Student: Which surface of the target, a YdhG-like domain-containing protein, does this antibody Fv cover?

Tutor: A patch of loops, strands and a little helix, with tyrosines under the heavy chain (HC) and charged side chains under the light chain (LC). Every structure and outcome we discuss is computed, and none comes from an assay.

Student: The target sequence is: MEKRKWESVQEYLDAADEKEKPYLEKMRALIREELPDAEECISYNMPAYRRKKVLVYFAAGKNHLGFYPTPGPIEHYAEDLKEYHTSKGSVQFPYAKPLPEELIRKMIRYRAEEEK

The starting binder is: VH: EVQLQQSGPELVQPGASVKISCKTSGYTDDIDFMHWVKQSHGKSLEWIGGIITFLGVPSYKQSFKDKATLTVDKSSSTAYMELNSLTSEDSAVYYCATDGFKYWGQGTLVTVSA VL: DILLTQSPAILSVSPGERVSFSCRASQSVNPYLHWFQQRINGSPRLLIEYVDELQSGIPSRFSGSGSGTDFTLTINSVESEDIADYYCQQDKQDPYTFGSGTKLEIK

Predicted structure:
């Protein structure tokens, strides 16, 4: 991923390389399906989805898709996330594996409920 | 209740650097973002940037990109802003503030001697 | 950058009067427009989030309204403790910006 200031999520995705793009597109689709009312934007130079506050972020790393739903979802789903590298508020999804789509949907819903 | 305590006032020479601290206390487990704001004497508030505390990822207003450096020390619940290459234009009160600007530090006066 | 223009720069009123503070954005920020109070020598204090959501502990005499690019903070009966500077702020997009401020003076 080229280092520059992004103006939109579409611009970010258009700049993605071949290994990144399928993962970025899938994550975008999952979030938009679960949060159709959230505003898609760039925040902290990352794709972000917002109602009042930003609910989730994601970004392409070198060998993984970073997903940043903030600390609550990571803590709540810690058992389901055991096979992934996690830290406070973040999880890495390696490009070597398909995205765990249903688990991602659960984390998005959980985060959305926290901020009602 | 969340409380933000900033480091004390700084009187410095042009060309120097300062590092301002902002220590959070109270129920700090829920602080996900820290913002920094400049206020020159008699003027409005200017957002410098913010940092996602759990990632250590900052974002800066373009005019501060080469002036300010934002960091966090998670073990001490302390956020920092370093200002470099100081000039008289940098003399101001600097605030830290939490998510949504709900809690503010008391401000740190920086005076750059002429 | 989204410019927030506040007018007038100074409001001078008597106790008990109704006052309104105007904030105009250079592009739509709705609903990401917030209002702050700053007393002399004090830190800013959040009054209203998201155009009209009054914050806990803020007196009910404060209210907000507006949409699109035009927003108003209203104090329906000014009290002496309301002497302060008032700022609007947007967080629709980076960089976040504050208005130029309106000073409230009590006669």

Numbering runs sequentially along each chain, not by an antibody scheme. For the first round, what would you expect from leucine in place of HC Ile52?

Tutor: Expect weaker binding, likely. Both side chains rest against target Tyr44 and Tyr57, but with leucine, nearby HC Phe54 loses touch with target Pro71. Moving the side chain's branch point may unsettle this loop, CDR-H2.

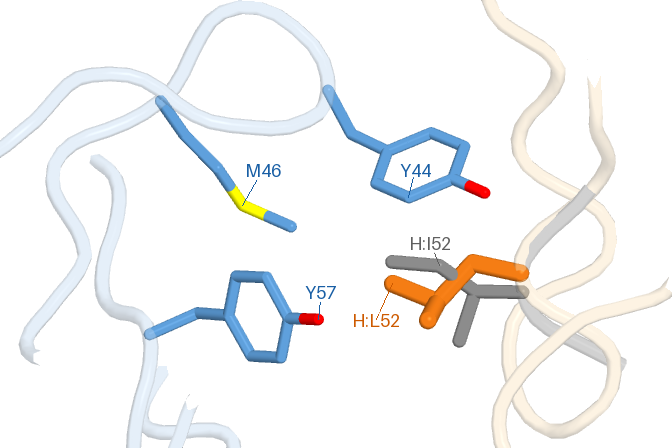
Leucine (orange) in place of HC Ile52 (gray), with target Tyr44, Met46 and Tyr57 in blue. Here and below, any dashes link polar atoms that lie close in one sampled model; a bond that most other predictions lack is treated as absent in the text.

Student: Does glycine in place of LC Tyr32 enhance affinity?

Tutor: No, predicted affinity is greatly diminished. This CDR-L1 tyrosine lies against target Arg50 and hydrogen-bonds to the backbone of target Arg51, while glycine makes no lasting contact. Heavy-chain contacts also rearrange, suggesting that the ring helps position the whole Fv.

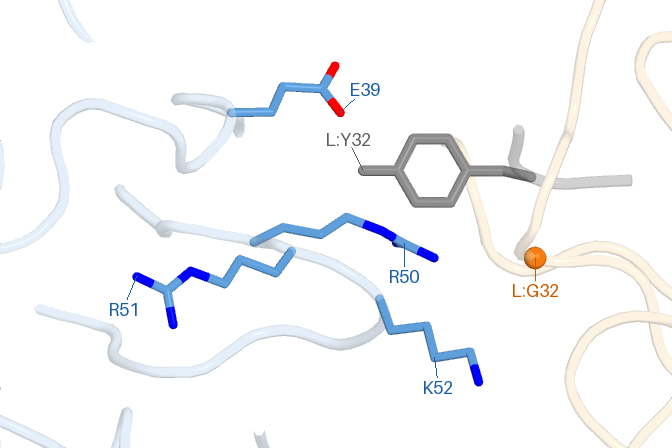
Glycine in place of LC Tyr32, with target Glu39, Arg50, Arg51 and Lys52.

Student: With glutamate in place of LC Asp94, does the Fv bind less or more avidly?

Tutor: More avidly, by prediction. Aspartate at this CDR-L3 position has no stable contact, whereas glutamate just reaches target Ser43 and Tyr44. The charge is the same, so the extra length probably helps. This becomes the best design so far, and we build on it.

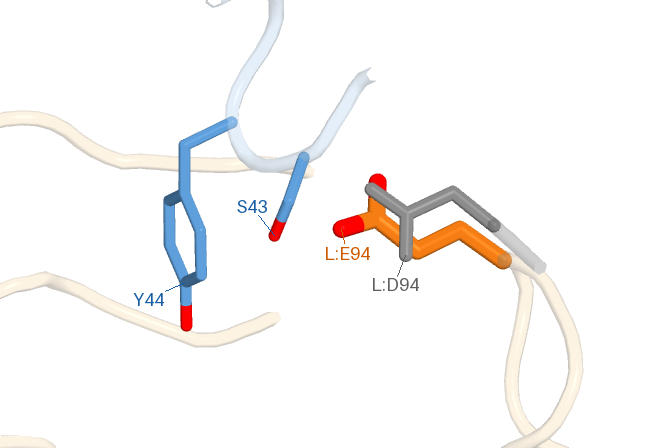
Glutamate in place of LC Asp94, with target Ser43 and Tyr44.

Student: On that new background, does leucine in place of HC Ile52 make a better binder?

Tutor: No, a far worse one in the model. Leucine keeps the contacts with target Tyr44 and Tyr57 and adds a hydrogen bond from its backbone to the former, while HC Asp99 gains a salt bridge to target Lys53. These contacts don't explain the loss. Isoleucine stays.

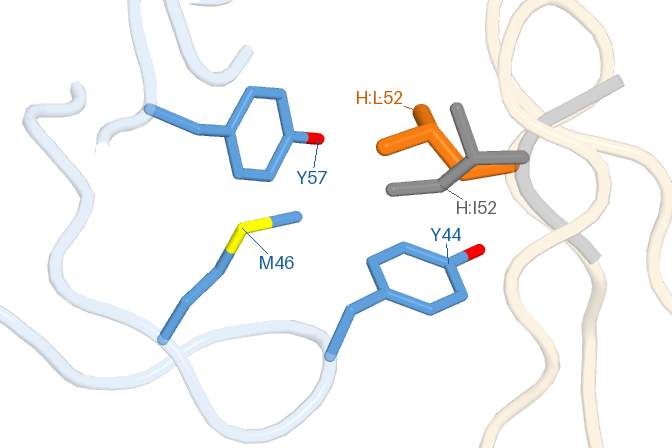
Leucine in place of HC Ile52, with target Tyr44, Met46 and Tyr57.

Student: Does threonine in place of HC Val57 favour binding or disfavour it?

Tutor: It strongly disfavours predicted binding. Valine, in CDR-H2, sits against target Tyr44, which threonine only grazes. Their shapes are similar, but threonine trades a methyl for a hydroxyl, probably a poorer partner for the aromatic ring.

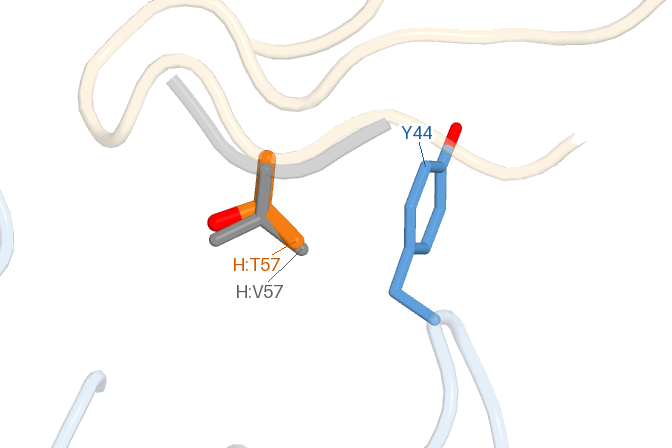
Threonine in place of HC Val57, with target Tyr44.

Student: Could threonine in place of HC Ser59 give a tighter hold?

Tutor: No, the modelled hold is looser. Either residue meets target Tyr44 from CDR-H2, so the contacts offer no clear cause. The added methyl may fit awkwardly beside the ring.

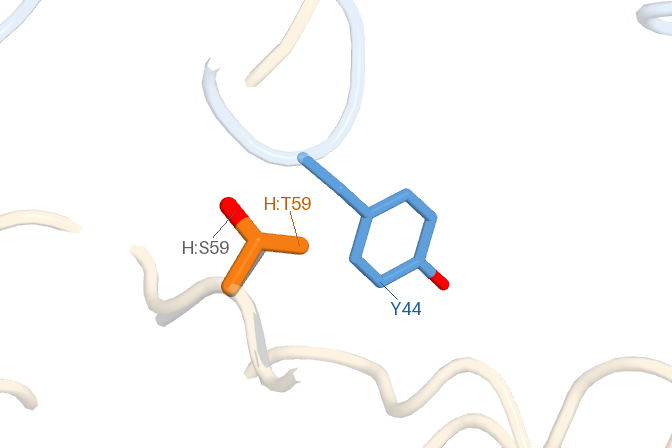
Threonine in place of HC Ser59, with target Tyr44.

Student: What would you expect from glycine in place of HC Asp32?

Tutor: Expect much weaker binding. The aspartate, in CDR-H1, only brushes target Thr70 and Pro71, but glycine loses even that, and the binder shifts on the target. Perhaps the loop becomes too flexible without a side chain here.

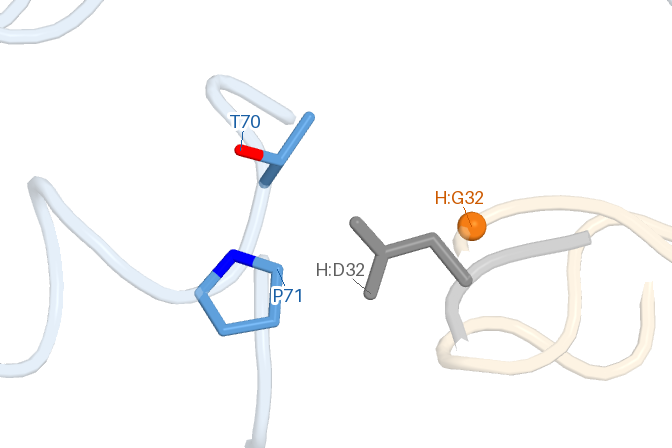
Glycine in place of HC Asp32, with target Thr70 and Pro71.

Student: Does valine in place of LC Tyr50 enhance affinity over the best design so far?

Tutor: No, computed affinity is diminished. This CDR-L2 tyrosine lies along target Lys52 and hydrogen-bonds to its backbone, whereas the shorter valine hardly reaches it. New contacts elsewhere, including a salt bridge from HC Asp99 to target Lys53, apparently don't compensate.

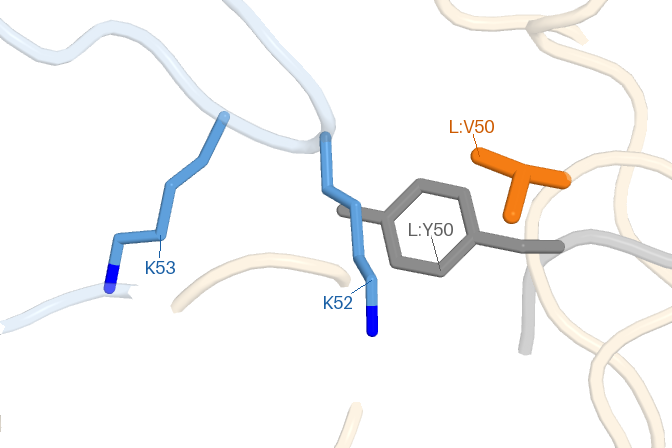
Valine in place of LC Tyr50, with target Lys52 and Lys53.

Student: With tryptophan in place of LC Tyr32, does the Fv bind less or more avidly?

Tutor: Far less avidly, the prediction says. In the best design so far, tyrosine touches target Arg50 and Lys52 and hydrogen-bonds to target Glu39 and the Arg51 backbone. Tryptophan keeps the Arg50 contact but bonds to the Lys52 backbone instead. The salt bridges from LC Asp91 to target Arg50 and from LC Lys92 to target Glu39 also vanish, so the larger ring seems to disrupt a polar network.

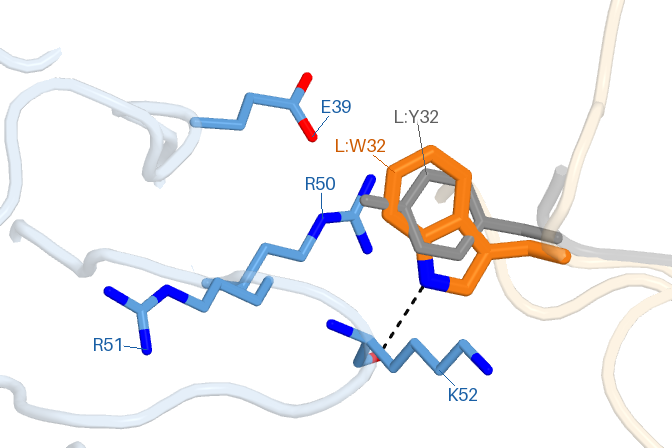
Tryptophan in place of LC Tyr32, with target Glu39, Arg50, Arg51 and Lys52.

Student: Does leucine in place of HC Asp32 make a better binder?

Tutor: Yes, it is predicted to. Where aspartate skims target Thr70 and Pro71, leucine settles against them. A proline ring and a threonine methyl offer nonpolar surface, which plausibly suits leucine better than a carboxylate that prefers water. The edit is carried forward alongside LC Glu94.

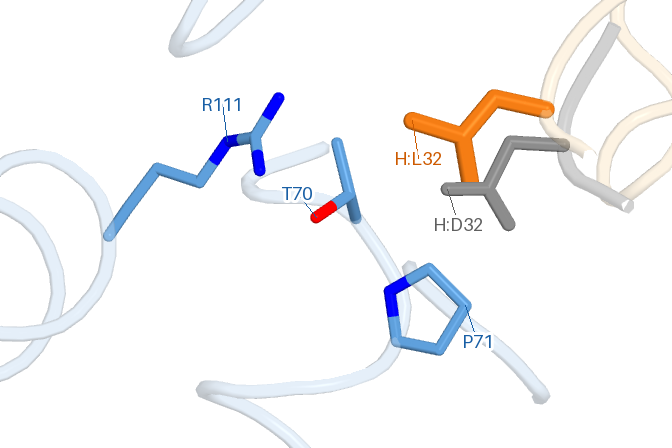
Leucine in place of HC Asp32, with target Thr70, Pro71 and Arg111.

Student: Does phenylalanine in place of that HC Leu32 favour binding or disfavour it?

Tutor: It heavily disfavours binding in the model. Phenylalanine still contacts target Thr70 and Pro71, but the binder moves, and the backbone of LC Lys92 loses a hydrogen bond to target Arg50. The rigid ring may be too bulky to fit without displacing the Fv.

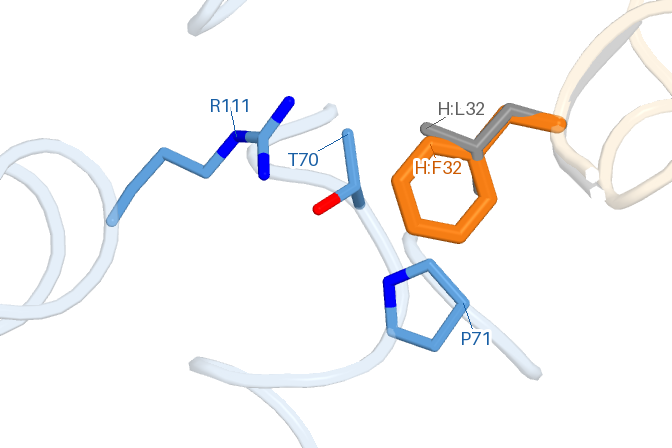
Phenylalanine in place of HC Leu32, with target Thr70, Pro71 and Arg111.

Student: Could asparagine in place of HC Phe54 tighten the hold?

Tutor: No, the predicted hold is far looser. From CDR-H2, phenylalanine covers target Thr70, Pro71, Lys88 and Gly89. The variant cannot be placed reliably on the target, so its contacts are unknown, but a small polar amide presumably cannot replace that broad nonpolar face.

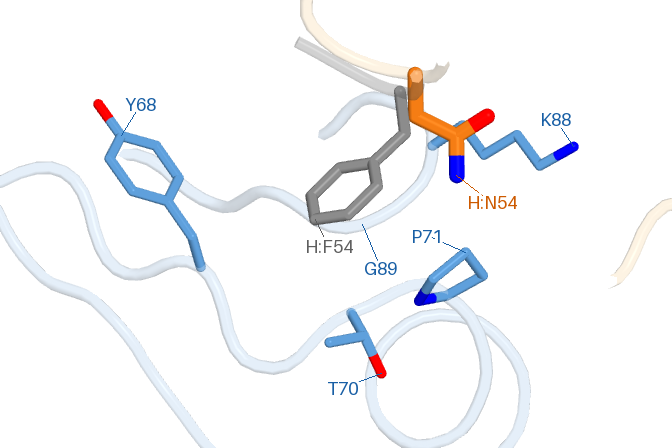
Asparagine in place of HC Phe54, overlaid on the earlier design's pose, with target Tyr68, Thr70, Pro71, Lys88 and Gly89.

Student: What would you expect from threonine in place of LC Asp91?

Tutor: Expect roughly unchanged binding. This CDR-L3 position loses its salt bridge to target Arg50 but keeps the hydrogen bond from its own backbone. LC Tyr32 gains a hydrogen bond to that arginine, which may offset both the loss and the positive charge of LC Lys92, now close by. Aspartate stays.

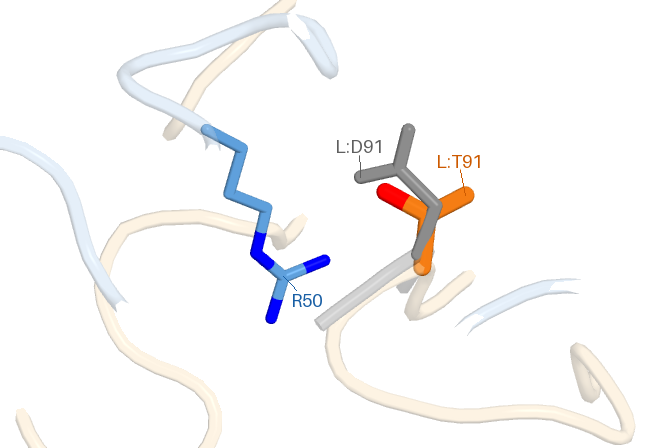
Threonine in place of LC Asp91, with target Arg50.

Student: Does phenylalanine in place of LC Tyr50 enhance affinity?

Tutor: No, predicted affinity is comparable. Either ring lies along target Lys52. Taken with the valine round, this suggests that the ring matters more than the hydroxyl, probably because it covers the lysine's hydrocarbon stem. Tyrosine is retained.

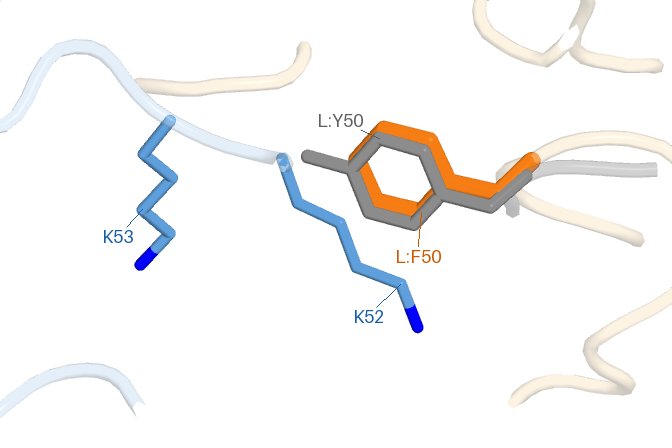
Phenylalanine in place of LC Tyr50, with target Lys52 and Lys53.

Student: With leucine in place of LC Asp91, does the Fv bind less or more avidly?

Tutor: Less avidly, as modelled. As with threonine, the backbone bond to target Arg50 survives, the salt bridge goes, and LC Lys92 sits near the arginine's like charge. Here, though, LC Tyr32 gains no hydrogen bond, and a greasy side chain probably suits these charged surroundings less well.

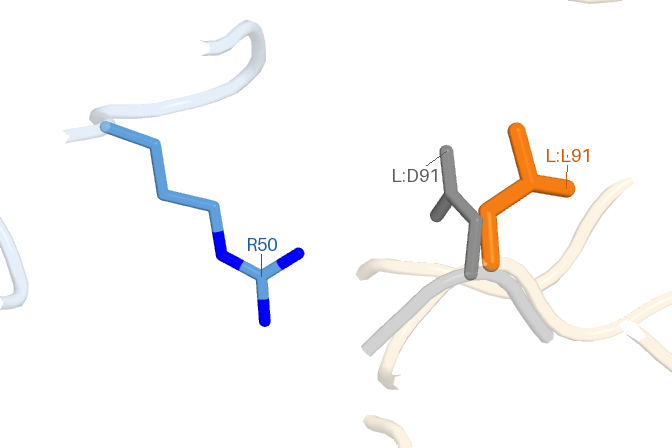
Leucine in place of LC Asp91, with target Arg50.

Student: Does lysine in place of LC Tyr50 make a better binder?

Tutor: No, a much worse one, by prediction. The ring that rests on target Lys52 is gone, and no dependable bound arrangement emerges. Repulsion from target Lys52 and Lys53 is a reasonable guess, though there are no contacts to confirm it.

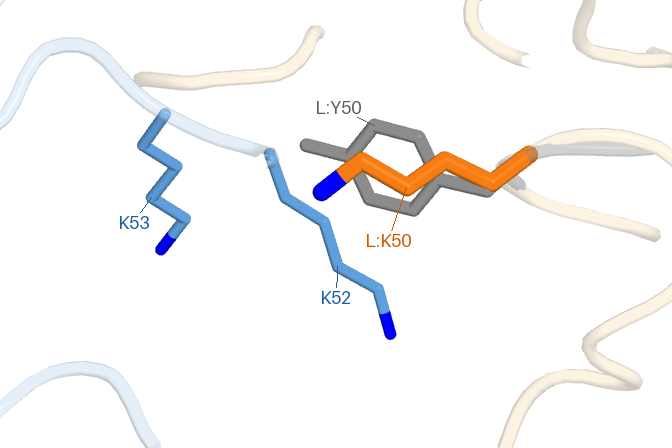
Lysine in place of LC Tyr50, overlaid on the earlier design's pose, with target Lys52 and Lys53.

Student: Does valine in place of HC Ile51 favour binding or disfavour it?

Tutor: Neither, it seems from the prediction. Both make only glancing contact with target Tyr44 from CDR-H2. HC Val57 and LC Glu94 gain contact with that tyrosine, without evident benefit, so isoleucine stays.

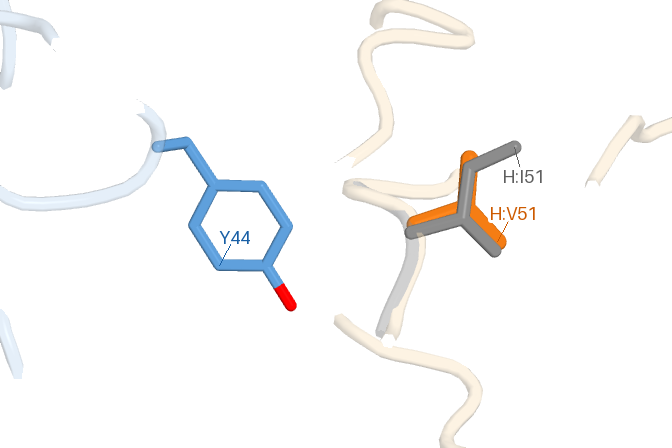
Valine in place of HC Ile51, with target Tyr44.

Student: Which design comes out best overall?

Tutor: The one with glutamate in place of LC Asp94 and leucine in place of HC Asp32. It is predicted to bind far better than the start, with a confidently modelled interface in which LC Glu94 hydrogen-bonds to target Ser43 and the backbone of target Tyr44. Its sequence is: VH: EVQLQQSGPELVQPGASVKISCKTSGYTDDILFMHWVKQSHGKSLEWIGGIITFLGVPSYKQSFKDKATLTVDKSSSTAYMELNSLTSEDSAVYYCATDGFKYWGQGTLVTVSA VL: DILLTQSPAILSVSPGERVSFSCRASQSVNPYLHWFQQRINGSPRLLIEYVDELQSGIPSRFSGSGSGTDFTLTINSVESEDIADYYCQQDKQEPYTFGSGTKLEIK

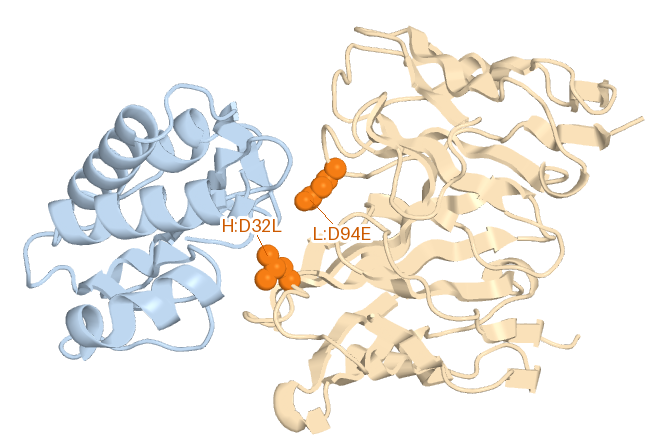
The whole final complex, with the target pale blue, the binder pale orange, and the edited side chains, HC Leu32 and LC Glu94, as orange spheres.

Student: So what does this target want from a binder?

Tutor: On the heavy chain, the predictions favour closely fitted, mostly nonpolar side chains. Target Thr70 and Pro71 are best covered by aromatic HC Phe54 and medium-sized HC Leu32. Around target Tyr44, they favour keeping HC Ile52, Val57 and the small Ser59, where even conservative edits lose ground. HC Phe33 and Leu55 also meet target tyrosines, but no edit probes them.

On the light chain, they favour tyrosine at LC 32, tyrosine or phenylalanine at LC 50 against target Lys52, aspartate or threonine at LC 91 beside target Arg50, and glutamate's reach at LC 94. LC Glu53 and Lys92, also unprobed, form salt bridges with target Lys52 and Glu39 respectively.

The predictions argue against glycine or oversized rings at position 32 of either chain, polar replacements for HC Phe54 or Val57, a short or positive side chain at LC 50, and leucine at LC 91.